Side-chain swaps in a minibinder against a DUF1488 family protein

The target was a DUF1488 family protein with this sequence: MQSEIESDVAITADRQAVNFTVKVRGRPVYCSVTRQALEEWFWLPKQASDEKLLKAFFDGVNRISAVATRKSLRTGTGESRLVLEKRDFEIGI

The starting design was an 89-residue helical minibinder: LREIRRILREALRAVAKMEGADDAGARYYLREIRRYLEEAVRLIEREGRGLVSEDLYEAIEHYARDILNYADDPEARRKTARNLRRIFG

Predicted complex (target, then binder):
Amino acid sequence: MQSEIESDVAITADRQAVNFTVKVRGRPVYCSVTRQALEEWFWLPKQASDEKLLKAFFDGVNRISAVATRKSLRTGTGESRLVLEKRDFEIGI
Amino acid sequence: LREIRRILREALRAVAKMEGADDAGARYYLREIRRYLEEAVRLIEREGRGLVSEDLYEAIEHYARDILNYADDPEARRKTARNLRRIFG
């Protein structure tokens, strides 16, 4: 499945997160993933440039989208942006 | 699911060997890890994506695709080892 979120991806003004959108049950869910989560679970170096931040995001976008979708379904709908933090990437088999 | 668990255990055994190796040996074991992850992806795709959670599938697929891109950076190798244990362990 191709990601359809590439055109609205943006680094936040404080540079501590990447904003994106996933479609869940046919509706947009507005999300962000923290820089700390990307540093913890993806190959983002500390103090990385904006270019490396976006690269880490896009390299992992399928997993990030899967985690966002699962968190969205678990927590229900809301009007605030859904934030993916490093703890959201913990999984067990 | 039993066969997926077996494949992931073999991948984790290769992680331990990678941590004990010099740079050339580490690259060898990273290729072995990738091979196990690719086998897992094929099995999941053949038997149905519902065999595991979507998050686990996407994690396996992401590492299979990109694990060698960071093979020459010792810090990246340490992060890979730690995270694979947390995801698959």

The site on the target mixed aromatic, charged and aliphatic surfaces. W41, F42 and W43 formed an aromatic stretch next to the acidic E39 and E40. A helix carried D59, G60, N62, R63, A66, V67 and R70, and the chain ended in F89, E90, I91, G92 and I93. The binder met these mainly with its third and fourth helices.

All structures and binding outcomes here were computer predictions, not measurements. Each mutant was built on the reference, meaning the best design so far, and compared with it. The starting design was the first reference.

Predicted affinity fell sharply after the combined swaps E58V, H62F and N83H. On binder helix 3, valine still lay against target N62 and R63, while phenylalanine kept target F42 and W43 but lost the histidine's hydrogen bond to the backbone of D59. On helix 4, H83 preserved the asparagine's contacts and added a hydrogen bond to target E40. Removing polar groups from helix 3 may have hurt, but no single swap could be blamed.

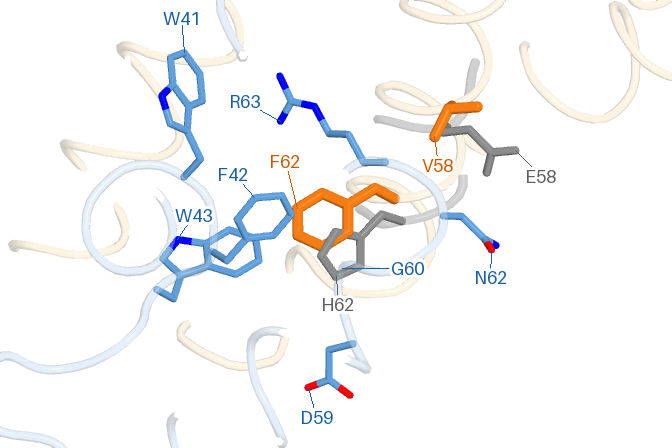
H62F and E58V near target F42, W43, D59, N62 and R63, with old side chains in gray, new ones in orange and target residues in blue. In every panel, a dashed line is a polar contact in that particular model; the text counts only contacts that most of the models share.

Y70M, on helix 3, underperformed the reference in the prediction. Both tyrosine and methionine rested on target W43, but the mutant lost hydrogen bonds from binder H62 and K79 to the target backbone. A flat ring may have seated the tryptophan better than a flexible chain did.

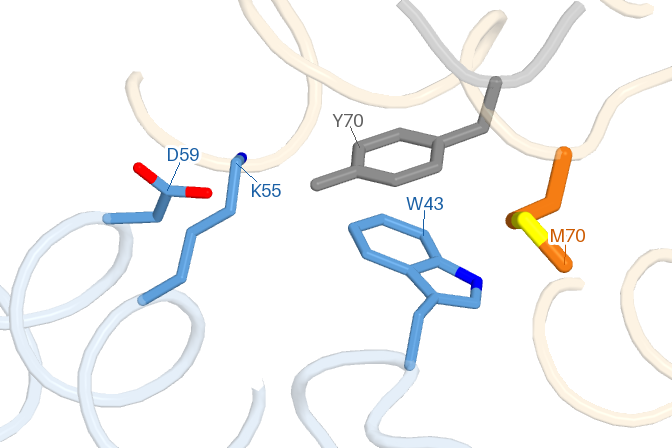
Y70M with target W43, K55 and D59.

Together, K79W, N83Y and I87K were predicted to make a much looser binder. In the reference, these helix 4 residues hydrogen-bonded to the target backbone at E39, E40 and L44 and touched W41, W43 and I91. The mutant could not be placed reliably, so its contacts were unknown. Two bulky rings and a charge in a hydrophobic spot were all plausible causes.

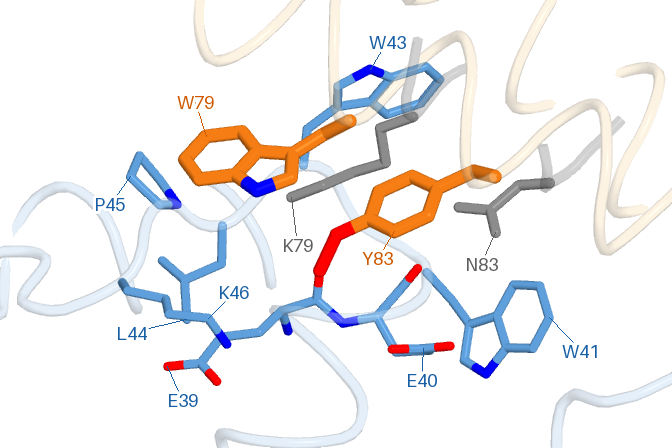
K79W and N83Y with target E39, E40, W41, W43 and L44.

Computationally, the binder carrying E58I bound less well than the reference. Glutamate had lain along target N62 and R63, whereas isoleucine reached only R63, and its helix 3 neighbors lost contacts with the same target helix. A branched, nonpolar side chain seemed a poor match for this polar surface.

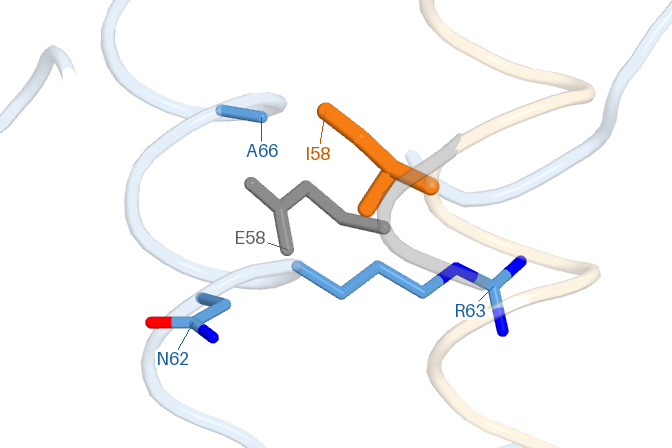
E58I with target N62, R63 and A66.

Mutant R82K showed essentially no change in predicted affinity. The helix 4 arginine had only grazed target E40, and lysine formed a salt bridge with it. Binder H62 and K79 each lost a hydrogen bond to the target backbone, perhaps offsetting the gain. The swap was not kept.

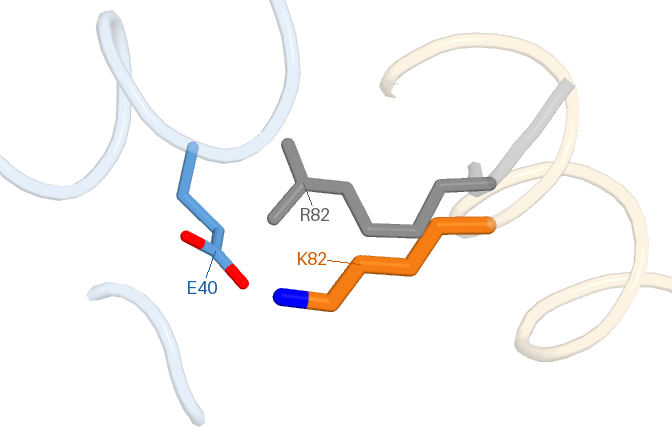
R82K beside target E40.

Modelled affinity dropped steeply with F88Q. This helix 4 position made only glancing contact with target I93 before or after, so direct contact did not explain the result. The phenylalanine may have supported the binder's own fold, which would fit the changes over on helix 3, where D55 no longer lay against target V67 and R70.

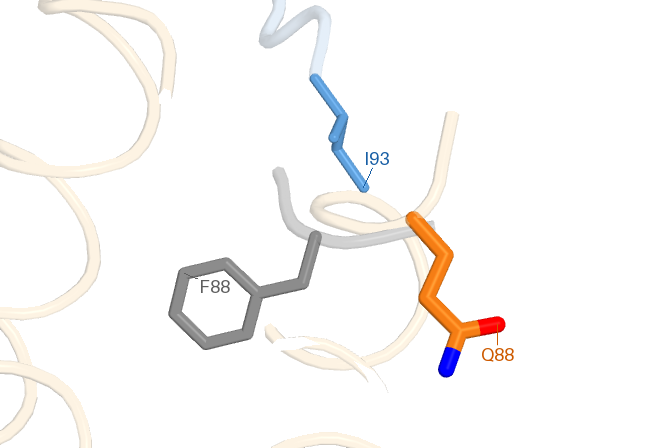
F88Q beside target I93.

The mutant combining L56F, D66R and I67M on helix 3 was predicted to outperform the reference. Leucine had touched only target I91, and phenylalanine extended across G92 and I93 as well. Binder D66 had held a negative charge close to target D59, and arginine turned that likely repulsion into a salt bridge while staying on W43. Methionine settled against target W43, which isoleucine had hardly reached. Any of the three could have helped, and all were carried forward in the new reference.

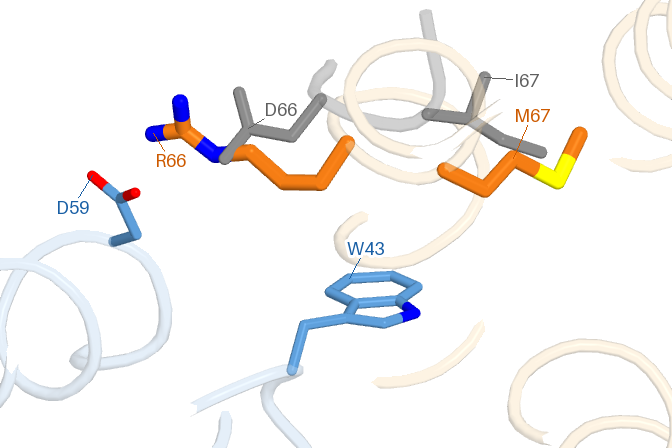
D66R and I67M with target W43 and D59.

D55Y, H62M and R66N together left the binder neither tighter nor looser in the prediction. Tyrosine gave up the aspartate's salt bridge with target R70 but spread over V67 and F89, hydrogen-bonding to R63 and the F89 backbone. Methionine added target G60 and R63 to the histidine's contacts, and asparagine traded the salt bridge with target D59 for a hydrogen bond to its backbone. Gains and losses apparently balanced, and the reference stayed.

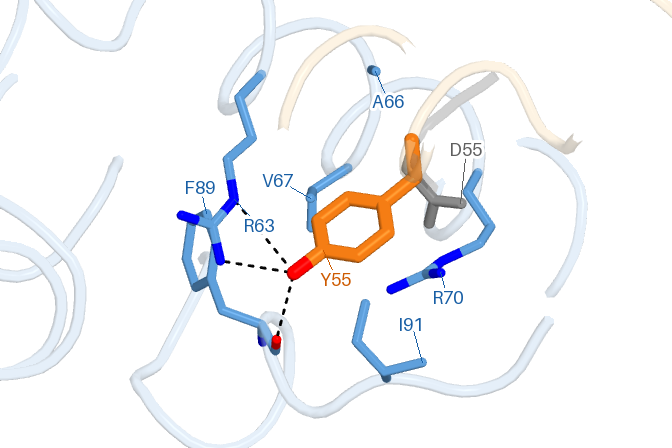
D55Y with target R63, V67, R70, F89 and I91.

In the calculation, a binder with F56L, H62Y and R66D bound less favorably than the reference. Tyrosine added contact with target D59 and G60, while the other two swaps restored starting residues. Leucine let go of target G92 and I93, and aspartate again faced the like charge of target D59. Those reversals offered a likely explanation, though the tyrosine's part could not be separated.

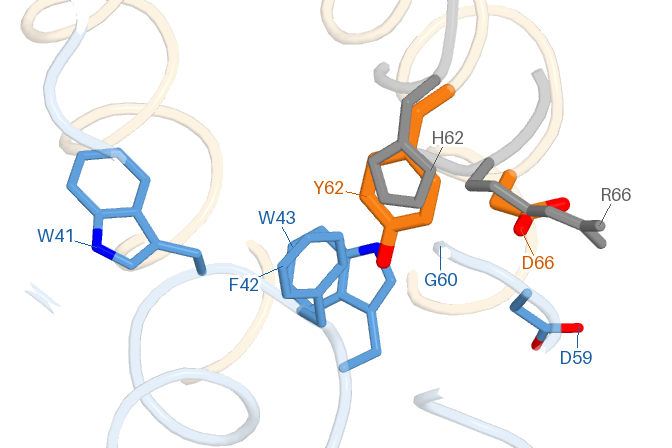
H62Y and R66D with target F42, W43, D59 and G60.

The mutant with L1Y, K79Y and R86Y showed a large loss in predicted affinity. Binder L1, at the start of the chain, had touched target I93. K79 had hydrogen-bonded to the target's E39 backbone, and R86 had formed salt bridges with its E40 and E90. No dependable complex emerged for the mutant, but neutral tyrosine could not have replaced those charge pairs.

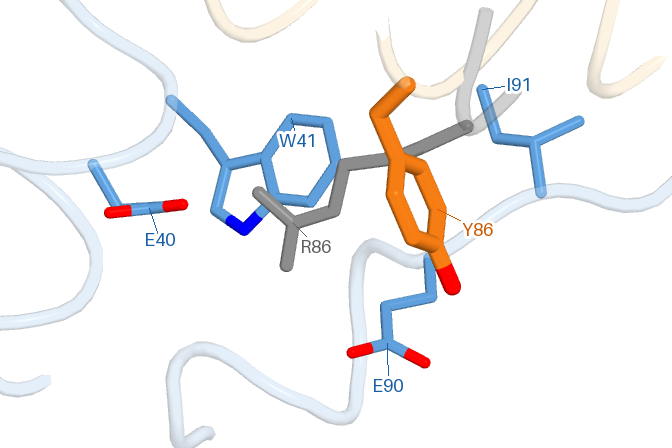
R86Y with target E40, W41, E90 and I91.

Computed affinity decreased greatly after A59L. The helix 3 alanine sat against target R63, and leucine reached I91 too. However, binder E58 came away from target N62 and A66, and binder I87 from target W41. The larger side chain probably acted as a wedge where the two proteins needed to sit close.

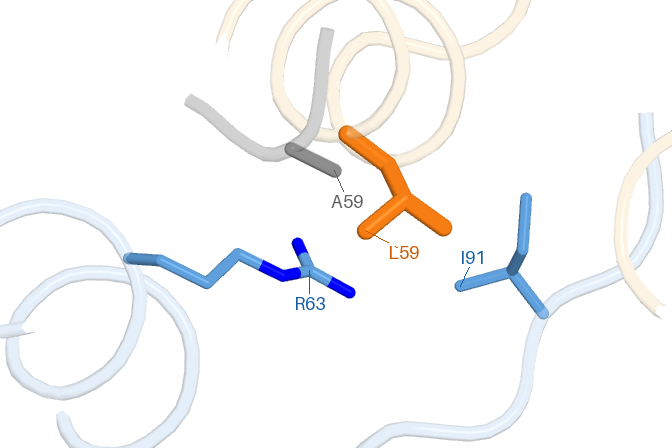
A59L with target R63 and I91.

R86W fell far short of the reference when modelled. Tryptophan touched target W41 and E90 but could not make the arginine's salt bridges to E40 and E90, and binder E58 also lost its usual contacts. Arginine appeared to suit this helix 4 position because it could lie along an aromatic ring while pairing with both acids.

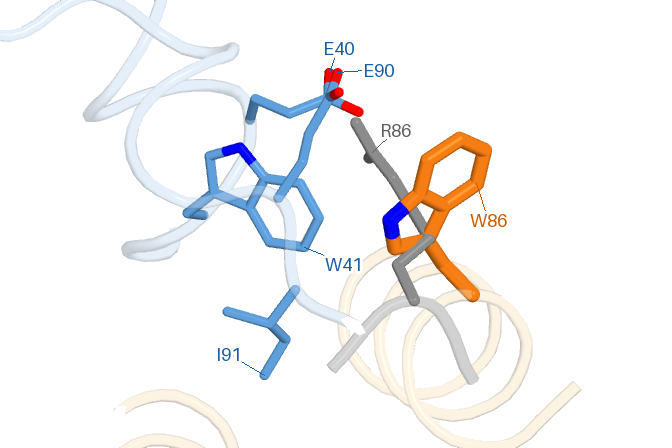
R86W with target E40, W41, E90 and I91.

S53T was predicted to bind about as tightly as the reference and was not kept. Neither serine nor threonine made lasting contact with the target from this binder loop, so the extra methyl group probably had little to act on.

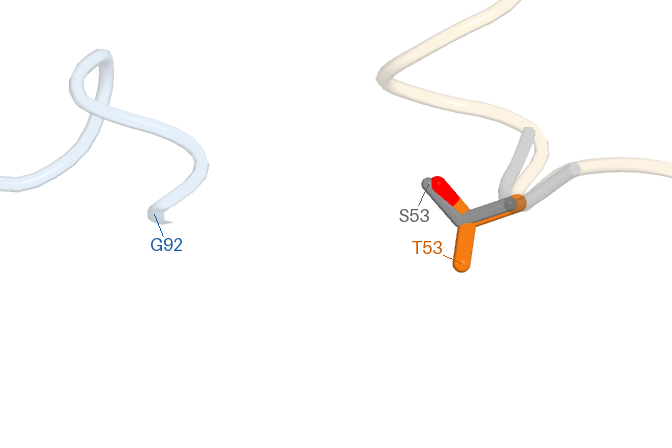
S53T with target G92.

Computationally, the binder carrying D55W, H62I and R66N bound far less favorably. Tryptophan touched only target R70, without the old salt bridge or the I91 contact. Isoleucine left target F42 for G60 and R63, and asparagine gave up the salt bridge with target D59. The whole binder shifted, and its F56 slipped off target I91 and I93. Since R66N had been tolerated in an earlier combination, the other two swaps were the likelier causes.

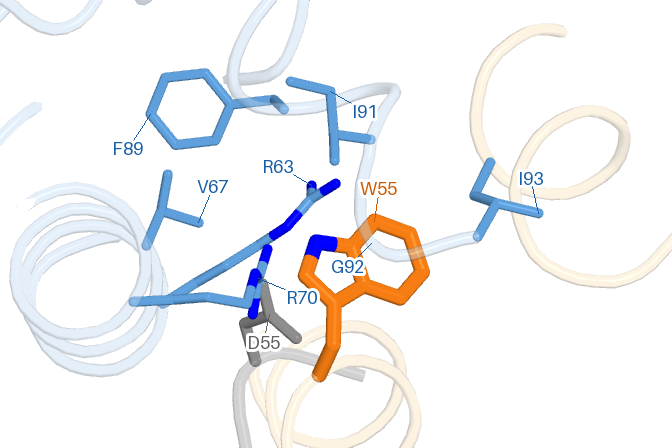
D55W with target R63, V67, R70, I91 and I93.

Mutant R66E lost predicted affinity. Glutamate still lay against target W43 and D59, but put a negative charge where arginine had formed a salt bridge with D59. With the same neighbors on either side of a single swap, charge was the most likely reason.

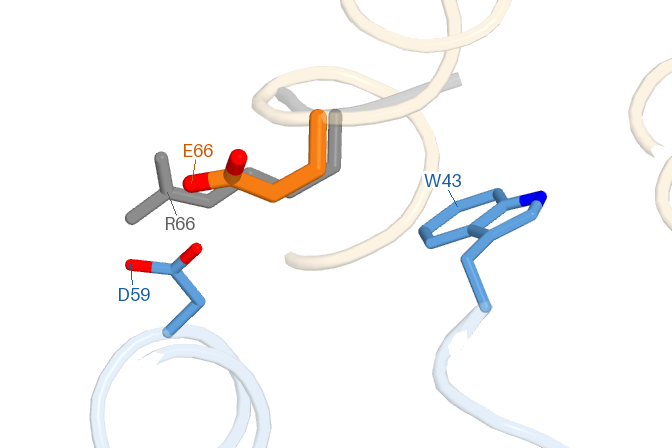
R66E with target W43 and D59.

Expected affinity went down sharply following L1F, M67L and N83Y. Phenylalanine lost the leucine's contact with target I93, and L67 only brushed target W43. Y83 made more extensive contact with target E40 and W43 than asparagine had, yet binder H62 lost W43 and K79 lost its bond to the target's E39 backbone. The tyrosine may have crowded its neighbors, though it was not tested alone.

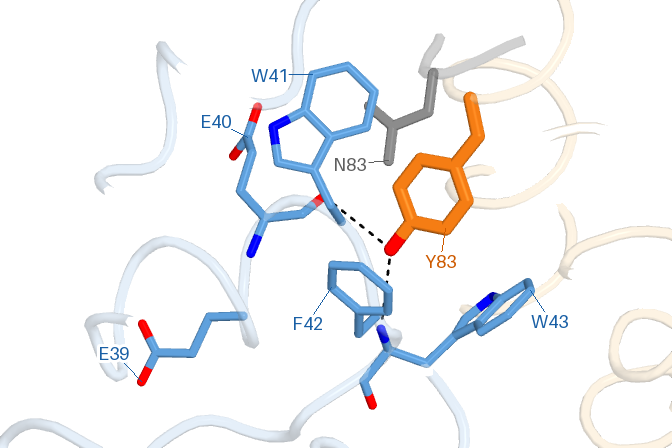
N83Y with target E39, E40, W41, F42 and W43.

K79R performed like the reference in the prediction and was not carried forward. Lysine had hydrogen-bonded to the backbone of target E39, whereas arginine only skimmed E39 and E40. That particular bond from helix 4 seemed dispensable, at least with a long, positive side chain still in place.

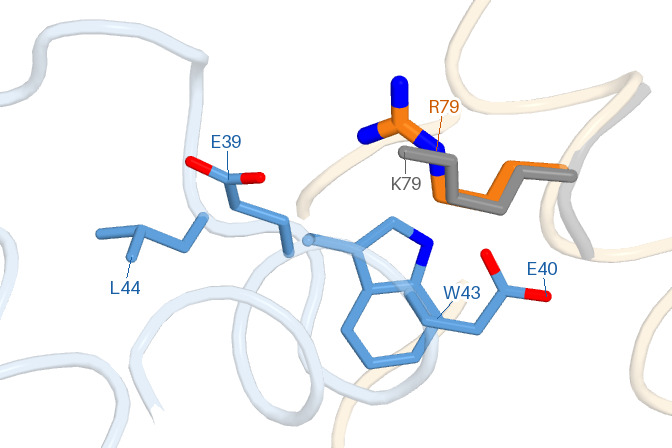
K79R with target E39, E40, W43 and L44.

E58D was predicted to make a looser binder. Aspartate gained a salt bridge with target R70 but abandoned the glutamate's contacts with N62, R63 and A66. Taken with E58I, this suggested that the position needed reach as well as polarity, and that charge alone was not enough.

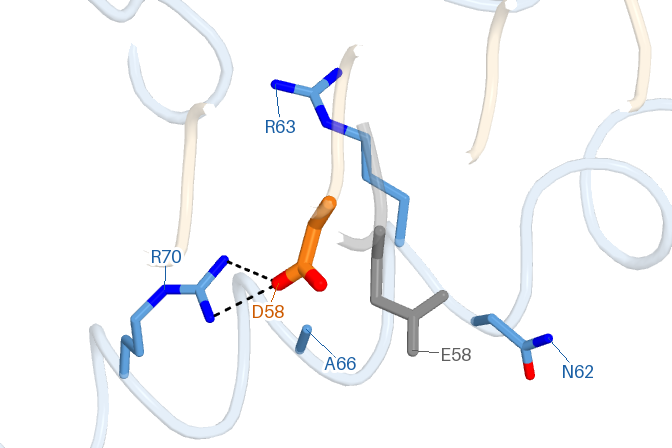
E58D with target N62, R63, A66 and R70.

In the calculation, the binder with D55A bound more favorably than the reference. Alanine gave up the salt bridge with target R70, kept I91 and gained A66, while binder H62 came into contact with target R63. A small, nonpolar, helix-favoring residue may have let helix 3 settle closer without the cost of partly burying a charge. The swap was kept.

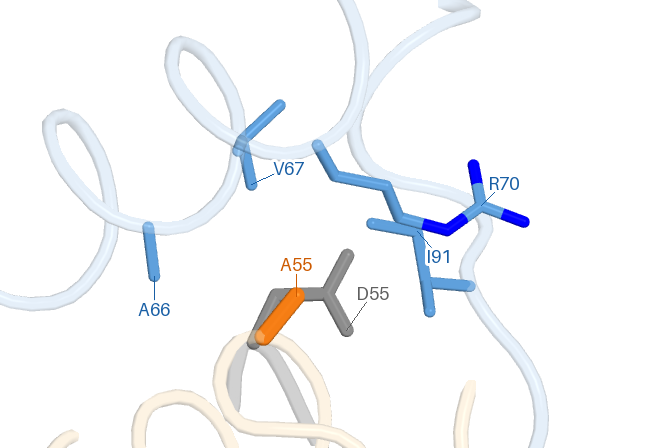
D55A with target A66, V67, R70 and I91.

That mutant was the best design overall. It carried D55A, L56F, D66R and I67M, all on helix 3, and was predicted to bind far better than the starting design.

Its sequence was: LREIRRILREALRAVAKMEGADDAGARYYLREIRRYLEEAVRLIEREGRGLVSEAFYEAIEHYARRMLNYADDPEARRKTARNLRRIFG

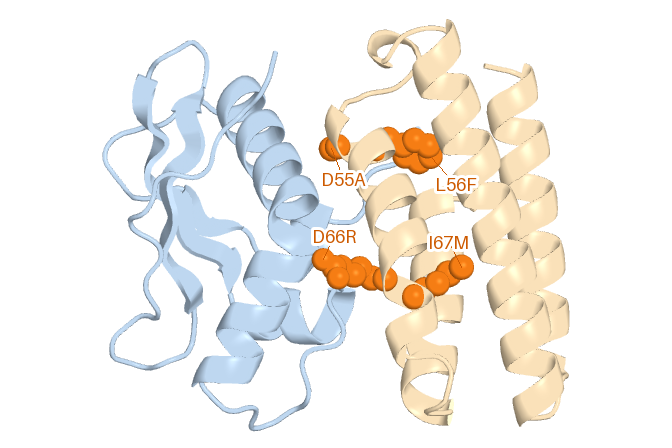
The final complex, with the target in pale blue, the binder in pale orange and the side chains changed from the start as orange spheres.

Against this target, the predictions favored a binder helix 3 with small residues at 55 and 59, facing target R63, A66 and I91, and a full-length glutamate at 58 along target N62 and R63. They favored arginine over an acid at binder position 66, opposite target D59. Target W43 was surrounded by binder H62, Y63, R66, M67 and Y70, with tyrosine preferred to methionine at 70, and binder F56 covered the target's tail. F56 and M67, however, improved the design only as part of a group with R66.

On helix 4, the predictions favored the starting residues: arginine at 86 between target E40 and E90, asparagine at 83 and isoleucine at 87 against target W41, and phenylalanine at 88, possibly for the fold. The evidence for 83 and 87 came only from combined swaps. Lysine or arginine served at 79 and 82. The changes to avoid were bulk at 59, a shorter or nonpolar residue at 58, negative charge at 66, a polar residue at 88, and aromatic rings in place of the polar side chains of helix 4.